The target is a DUF4298 domain-containing protein from Pseudomonadota. Its binding site is a mostly helical surface, with an aromatic center bordered by charged and polar side chains.

Target sequence: MLSEQRLQQIAKMENILNQAEALMAEMEALQEKWQALQPEMGELFEYYFNGDWREDYAAFDEGEIPAGTPCGVLSEDAVYNLVASQQGIAETWIELAEKVQK

Starting binder: SIEEKIVEVGLPLFRKARNEPDASPESIRAAVRRFVEVYNAYNGVIESEEEFERVVDEAFELVEEALEEEERRRRQ

Backbone model:
């Protein structure tokens, strides 16, 4: 018959395992979505850095876009912030990968 | 040139930064440096730390010139 202290330790470890397994499943799903979105994100970044974004921003700034048109993409920093966020996430993933691997 | 393209794309963001209540030459330079980092993360056209620093320095000078020119035209 195991002691109550040993049973409490087993329960604690079981709870940690359940949380970790759930987290790993969510991470795998997000990684798949992130990988799948890469071509479309690339189109957005190309539009911003090397495409017609500046011309469209100027048109927005001059009131040439019809009212009610969703155009948050034309804010000064929306696409820039997205690229920066992706870079920050990628940097953290590299650090995590190094800690996990040997 | 790379620094001219960076200024062209980033000018709306730098204008926003200059209009902040506590803006300073130092805060604008920091915004330019960060934008060059992000630009290069996507485009991968700056291959050395030496070239990176040159681009930051030249882009900052161009940004200040562009914003001063805009402000001068508004006063006229």
């Amino acid at each position: 018959m195991l002691s109550e202290q040993r049973l409490q330790q087993i329960a604690k470890m079981e709870n940690i395992l359940n949380q970790a397994e759930a987290l790993m499943a969510e991470m795998e799903a997000l990684q798949e979505k992130w990988q799948a979105l890469q071509p479309e994100m690339g189109e957005l970044f190309e539009y911003y850095f090397n495409g017609d974004w500046r011309e469209d921003y100027a048109a927005f700034d001059e009131g040439e876009i019809p009212a009610g048109t969703p155009c948050g993409v034309l804010s000064e920093d929306a696409v820039y912030n997205l690229v920066a966020s992706q870079q920050g996430i990628a940097e953290t993933w590299i650090e995590l990968a190094e800690k996990v691997q040997k | 040139s790379i620094e001219e393209k960076i200024v062209e794309v980033g000018l709306p963001l730098f204008r926003k930064a200059r209009n902040e209540p506590d803006a300073s030459p130092e805060s604008i330079r920091a915004a330019v440096r960060r934008f060059v980092e992000v630009y290069n993360a996507y485009n991968g056209v700056i291959e050395s730390e030496e070239e990176f620093e040159r681009v930051v320095d030249e882009a900052f000078e161009l940004v200040e010139e562009a914003l001063e020119e805009e402000e001068r035209r508004r006063r006229q």

The center of the site comprises target residues Phe45, Tyr48, Phe49, Trp53 and Tyr80, with Glu46, Asn50, Arg54, Asp77 and Gln87 around them. The 76-residue minibinder meets this surface with its first two helices. All structures and outcomes here are predictions, with no affinity measurements behind them. Each variant is compared with the parent, the best design so far.

## Variant 1: P12F+R34L

Binder Pro12 rests against target Trp53, Tyr57 and Glu76, while Arg34 only grazes target Tyr80. The pair is predicted to impair binding, and the complex cannot be modelled reliably. Phenylalanine may be too large for the space that proline fills, though Arg34 changes too.

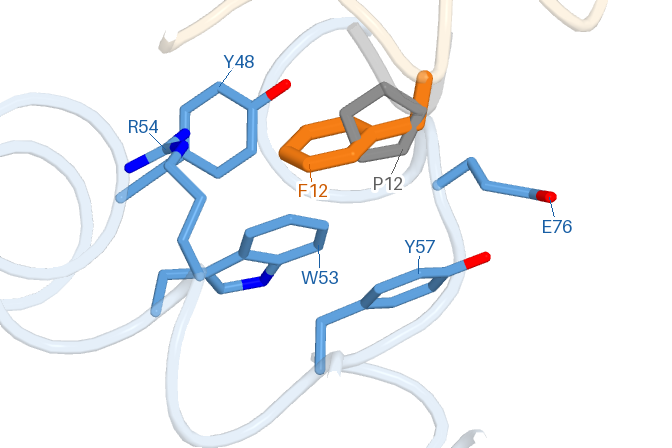
P12F near target Trp53, Tyr57 and Glu76, with the old side chain gray, the new one orange and target residues blue. These views use one predicted model apiece and draw its polar contacts as dashes; the text follows the consensus of the predictions, so the two can differ.

## Variant 2: E8K+K16N+F35M+A41H

Binder Glu8 lies against target Arg54, and Lys16 forms a salt bridge with target Asp77. Phe35 contacts the target's Tyr48 and Tyr80, and Ala41 its Gln87. This set is predicted to impair binding severely, leaving no dependable pose. Placing lysine beside an arginine while removing a salt bridge is probably costly, but no single mutation can be blamed.

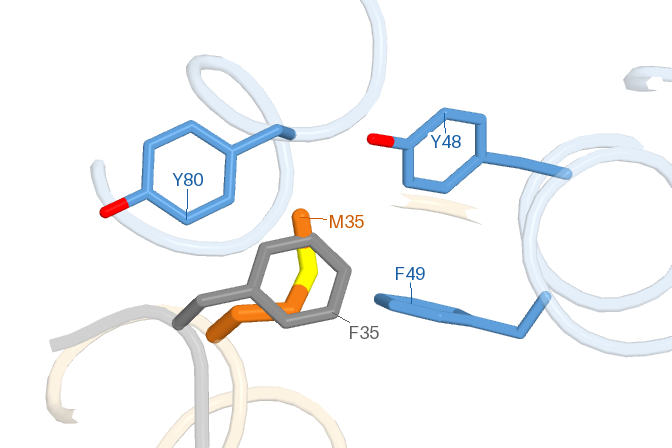
F35M, overlaid on the parent's pose, with target Tyr48, Phe49 and Tyr80.

## Variant 3: V9I+A41G

Binder Val9 touches target Tyr48 and Phe49, and Ala41 meets target Gln87. The variant is predicted to improve binding and becomes the parent.

Ile9 sits against Phe49, while Gly41 hardly reaches Gln87, which now hydrogen-bonds to the backbone of binder Val38. Binder Tyr42 loses some packing with target Glu46. Removing the alanine methyl may give Gln87 access to the backbone, and the larger isoleucine may fit the aromatic surface better.

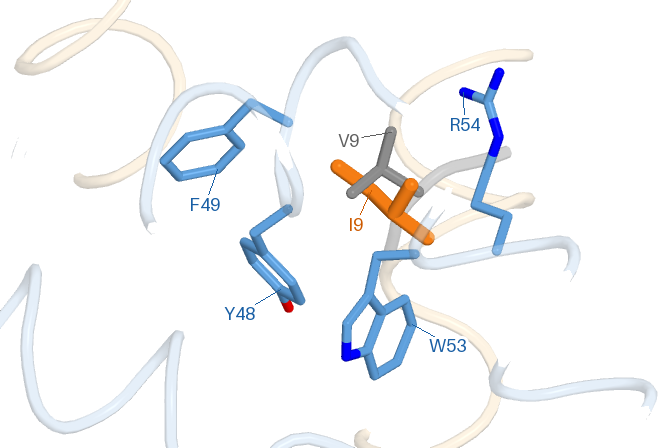
V9I among target Tyr48, Phe49, Trp53 and Arg54.

## Variant 4: R34N+Y39H

Binder Arg34 is at the fringe of target Tyr80, and Tyr39 leans on target Phe49. Predicted binding is essentially unchanged, so the parent stays. Asn34 is just as peripheral, and His39 keeps the Phe49 contact, suggesting that another flat ring can stand in for tyrosine.

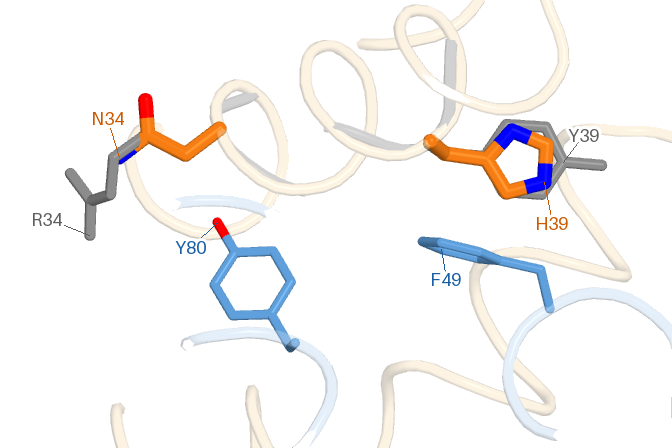
Y39H and R34N with target Phe49 and Tyr80.

## Variant 5: L13V+G41Q

Binder Leu13 contacts target Glu76, Asp77 and Tyr80, while Gly41 only brushes target Gln87. Together the mutations are predicted to impair binding.

Val13 keeps Asp77 and Tyr80 but loses Glu76. Gln41 lies against Gln87, whose hydrogen bond to the binder's Val38 backbone disappears. A side chain at 41 may obstruct that bond, although the two effects are not separated.

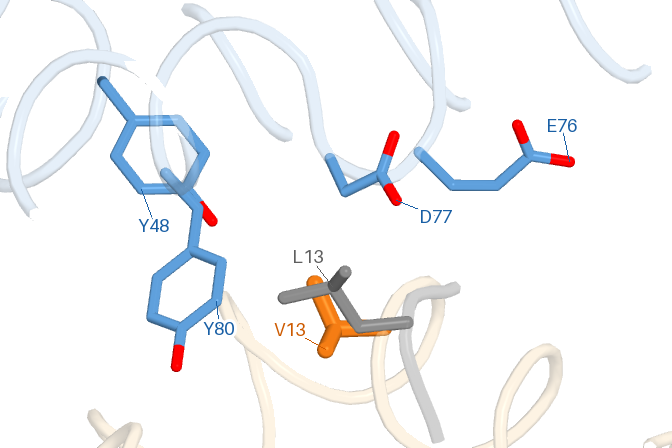
L13V beside target Tyr48, Glu76, Asp77 and Tyr80.

## Variant 6: E8Q+I9M+L13Y+Y42M

In the parent, Glu8 pairs with target Arg54, Ile9 touches target Phe49, and Leu13 meets target Glu76, Asp77 and Tyr80. Binder Tyr42 covers the target's Phe45 and Phe49 and hydrogen-bonds to its Glu46. The combination is predicted to impair binding greatly, and no convincing complex emerges. Losing both the charge at 8 and the ring and hydroxyl at 42 is a plausible cause.

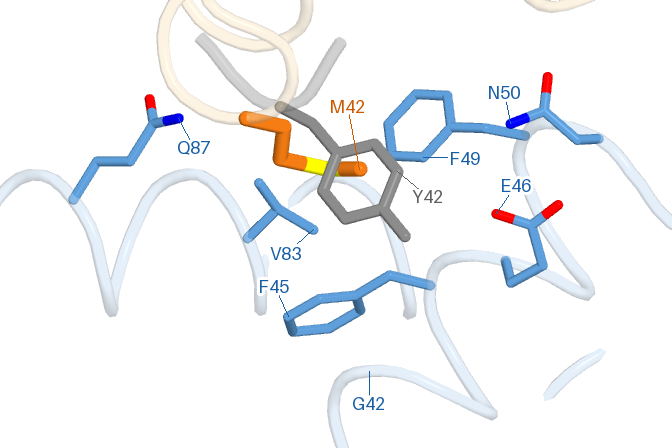
Y42M with target Phe45, Glu46, Phe49 and their neighbors.

## Variant 7: E8D+V38Y

Binder Glu8 makes the salt bridge to target Arg54. Val38 nestles against target Tyr80, Val83 and Ala84, with its backbone bonded to Gln87. These mutations are predicted to improve binding and are carried forward.

Asp8 keeps the salt bridge and adds packing and a backbone hydrogen bond with Arg54, so the shorter acid may hold it more snugly. Tyr38 extends its packing to Gln87 but gives up the backbone bond. Binder Lys16 gains contact with target Asp77, and Tyr42 with target Gly42 and Glu46. Either mutation could be responsible.

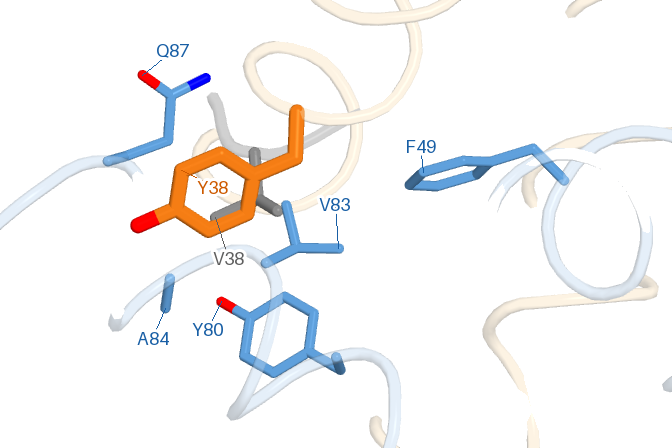
V38Y against target Tyr80, Val83, Ala84 and Gln87.

## Variant 8: D8E+L13A+F35L+Y42V

Binder Asp8 holds target Arg54, and Leu13 touches target Asp77 and Tyr80. Phe35 and Tyr42 together cover the target's Phe45, Tyr48, Phe49 and Tyr80, with Tyr42 also bonding to its Gly42 and Glu46. The changes are predicted to impair binding sharply, and the binder's placement becomes uncertain. Shrinking three central side chains probably leaves the aromatic surface poorly covered.

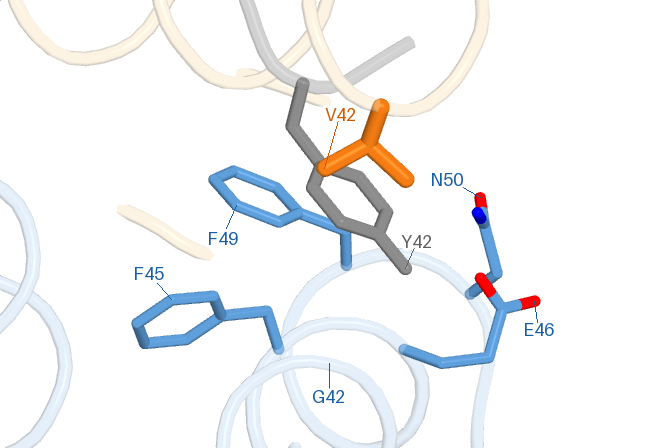
Y42V facing target Gly42, Phe45, Glu46, Phe49 and Asn50.

## Variant 9: R34L+Y38W

Binder Arg34 skims target Tyr80, and Tyr38 spans target Tyr80, Val83, Ala84 and Gln87. The variant is predicted to impair binding. Leu34 remains marginal, while Trp38 keeps all four partners and adds a hydrogen bond to Tyr80. The contacts do not explain the loss.

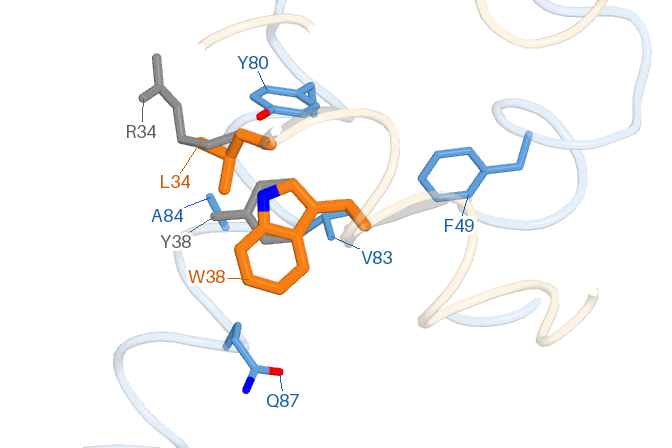
Y38W and R34L near target Tyr80, Val83, Ala84 and Gln87.

## Variant 10: D8S+L13Y+Y38N+N43Q

The binder's Asp8 pairs with Arg54, its Leu13 meets Asp77 and Tyr80, its Tyr38 covers the patch around Val83, and its Asn43 hydrogen-bonds to Asn50. Replacing them is predicted to impair binding.

Tyr13 and Gln43 keep the same partners. Ser8 hydrogen-bonds to Arg54 but cannot form a salt bridge, and Asn38 bonds to Tyr80 but loses Val83 and Gln87. Binder Tyr42 also sheds contacts. The new hydrogen bonds seem poor compensation for the lost charge and nonpolar surface.

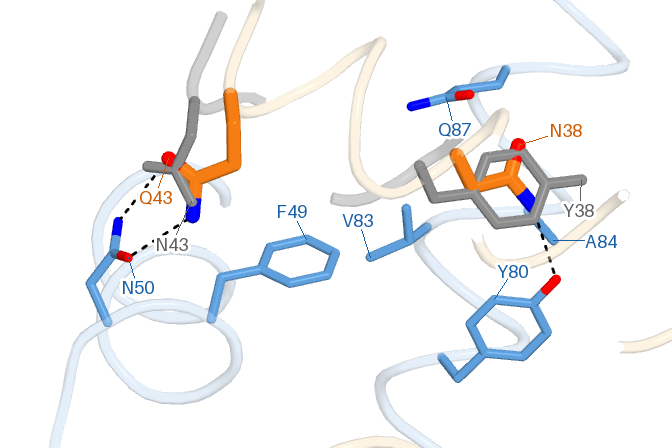
Y38N and N43Q with target Asn50, Tyr80, Val83, Ala84 and Gln87.

## Variant 11: V7A+L11F+L13V+Y38V

Binder Val7 and Leu11 have no lasting contact with the target. Leu13 touches target Asp77 and Tyr80, and Tyr38 lies across target Tyr80, Val83, Ala84 and Gln87. The set is predicted to improve binding and becomes the parent.

Ala7 stays off the interface, Phe11 just reaches target Arg54, Val13 keeps both partners, and Val38 regains the backbone bond to Gln87. Binder Lys5 now hydrogen-bonds to target Asn50, while Arg15 bonds to target Tyr57 and forms a salt bridge with Asp61. Two contacts go: binder Ile9 with Trp53, and binder Tyr42 with Gly42.

A small shift of the first helix may explain the new polar contacts. Evidently position 38 does not require a ring, and L13V, also present in variant 5, can be tolerated.

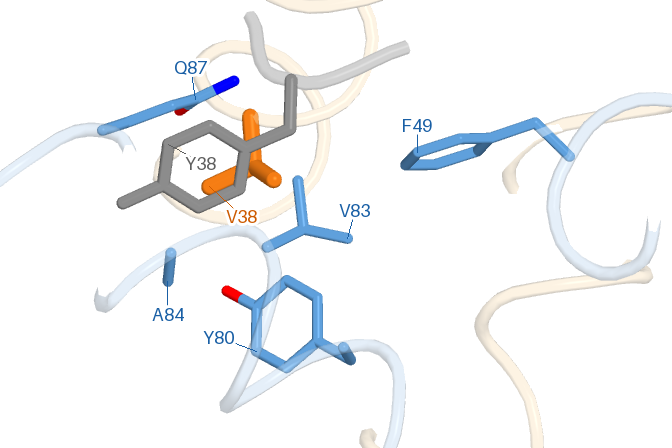
Y38V beside target Tyr80, Val83, Ala84 and Gln87.

## Variant 12: F35M+Y39V

Binder Phe35 bridges target Tyr48 and Tyr80, and Tyr39 rests on target Phe49. Exchanging both is predicted to impair binding. Met35 reaches only Tyr80, Val39 still touches Phe49, and binder Asn43 loses its bond to target Asn50. Flat rings probably match this aromatic surface better than aliphatic side chains do.

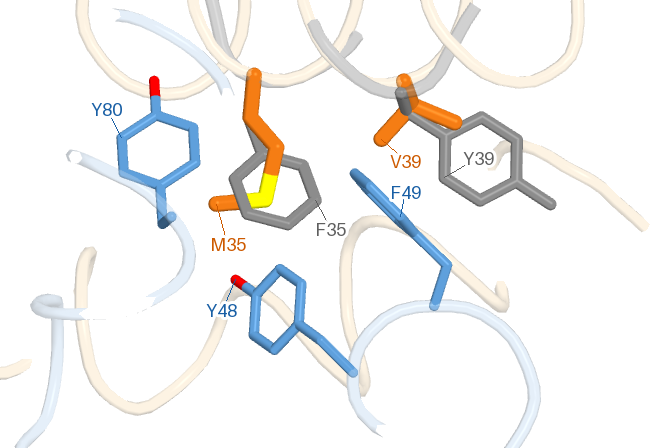
F35M and Y39V with target Tyr48, Phe49 and Tyr80.

## Variant 13: K16G+V38A

Binder Lys16 pairs with target Asp77, and Val38 contacts target Tyr80, Val83 and Ala84. This variant is predicted to impair binding.

Gly16 no longer engages the target, and Ala38 keeps Tyr80 and the Gln87 backbone bond but loses Val83 and Ala84. The binder's Arg15 also loses its salt bridge to Asp61. Extra contacts from binder Phe35 and Tyr42 apparently cannot make up for this, and glycine may also loosen the helix.

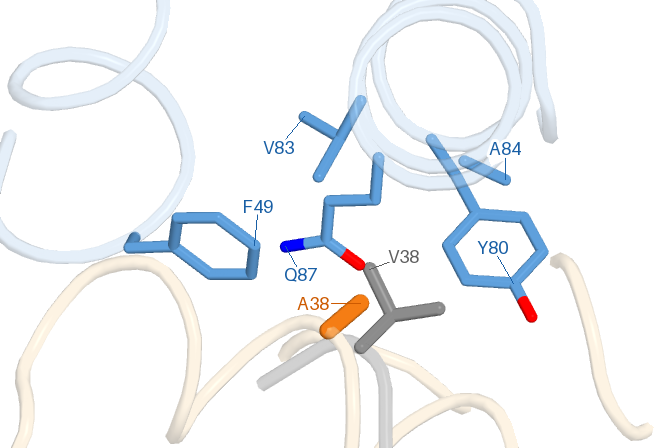
V38A near target Tyr80, Val83, Ala84 and Gln87.

## Variant 14: K5E+R34Q+F35L+Y39N

Binder Lys5 hydrogen-bonds to target Asn50 and the Phe49 backbone, and Arg34 lightly touches target Tyr80. Phe35 and Tyr39 cover target Tyr48, Tyr80 and Phe49. The mutations are predicted to impair binding heavily, with no trustworthy pose. Glutamate cannot donate hydrogen bonds as lysine does, and removing two rings probably compounds the loss.

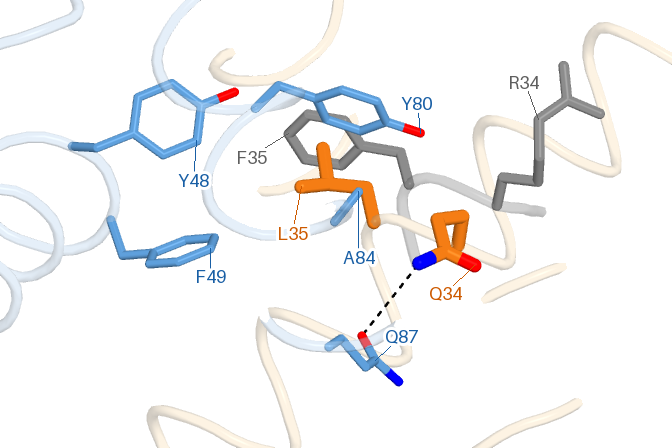
F35L and R34Q with target Tyr48, Phe49 and Tyr80.

## Variant 15: S48T+E68D

Binder Ser48, in a loop, and Glu68, in the third helix, make no sustained contact with the target. Predicted binding stays about the same, and the parent is retained. Both replacements are conservative and remain off the interface, which likely explains the result.

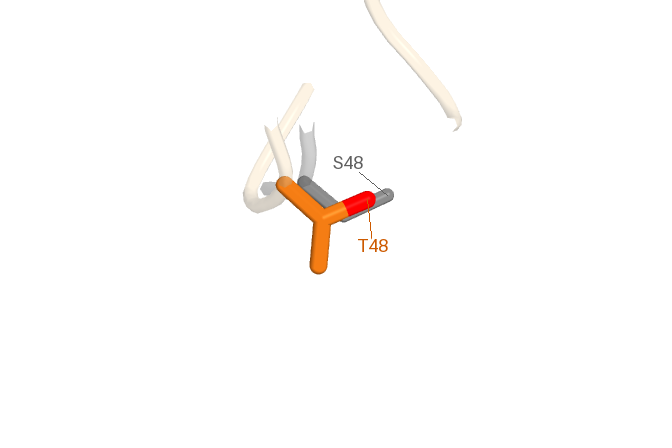
S48T, with no target residue close enough to be drawn.

## Variant 16: F11Y+Y39R

Binder Phe11 glances off target Arg54, and Tyr39 lies against target Phe49. The pair is predicted to impair binding markedly, and no reliable complex is obtained. A charged, flexible arginine at the aromatic center seems the likelier cause, though F11Y is not tested alone.

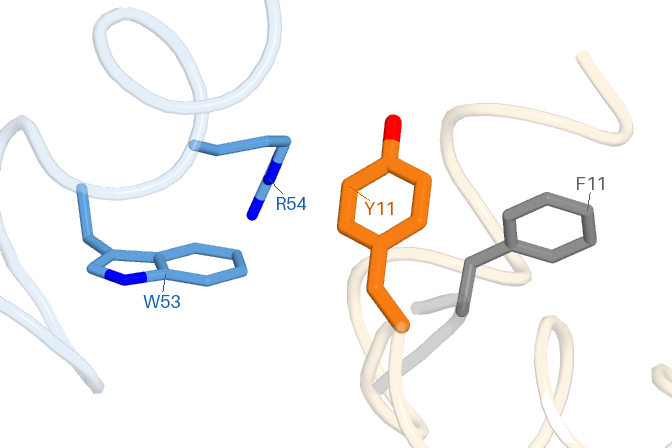
F11Y near target Trp53 and Arg54.

## What this target wants

The best design is variant 11, which differs from the start by V7A+E8D+V9I+L11F+L13V+A41G. It is predicted to bind far better, with a confidently modelled interface.

Final binder: SIEEKIADIGFPVFRKARNEPDASPESIRAAVRRFVEVYNGYNGVIESEEEFERVVDEAFELVEEALEEEERRRRQ

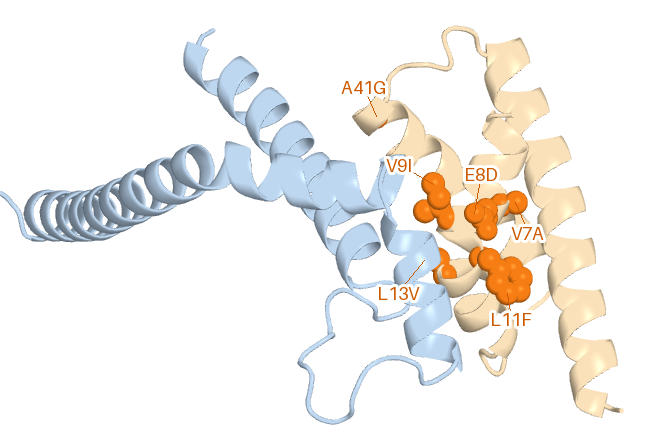
The final complex, with the target pale blue, the binder pale orange and side chains that differ from the start as orange spheres.

Because mutations come in groups, the preferences at individual positions are inferences. The predictions favor binder rings over the target's aromatic center: Phe35 against Tyr48 and Tyr80, tyrosine or histidine at 39 against Phe49, and Tyr42 across Phe45 and Phe49 with a hydrogen bond to Glu46. Compact nonpolar residues complete this core, namely Ile9, Pro12, valine or leucine at 13, and Val38, where tyrosine also fits. Glycine at 41 appears to leave room for target Gln87.

Around the rim, the predictions favor complementary polar groups on the binder: an acid at 8 for Arg54, Arg15 for Tyr57 and Asp61, Lys16 for Asp77, and Lys5 and Asn43 for Asn50. They disfavor designs that remove or reverse these charges, strip the rings from 35, 39 or 42, add bulk at 12 or 41, or put alanine, asparagine or tryptophan at 38.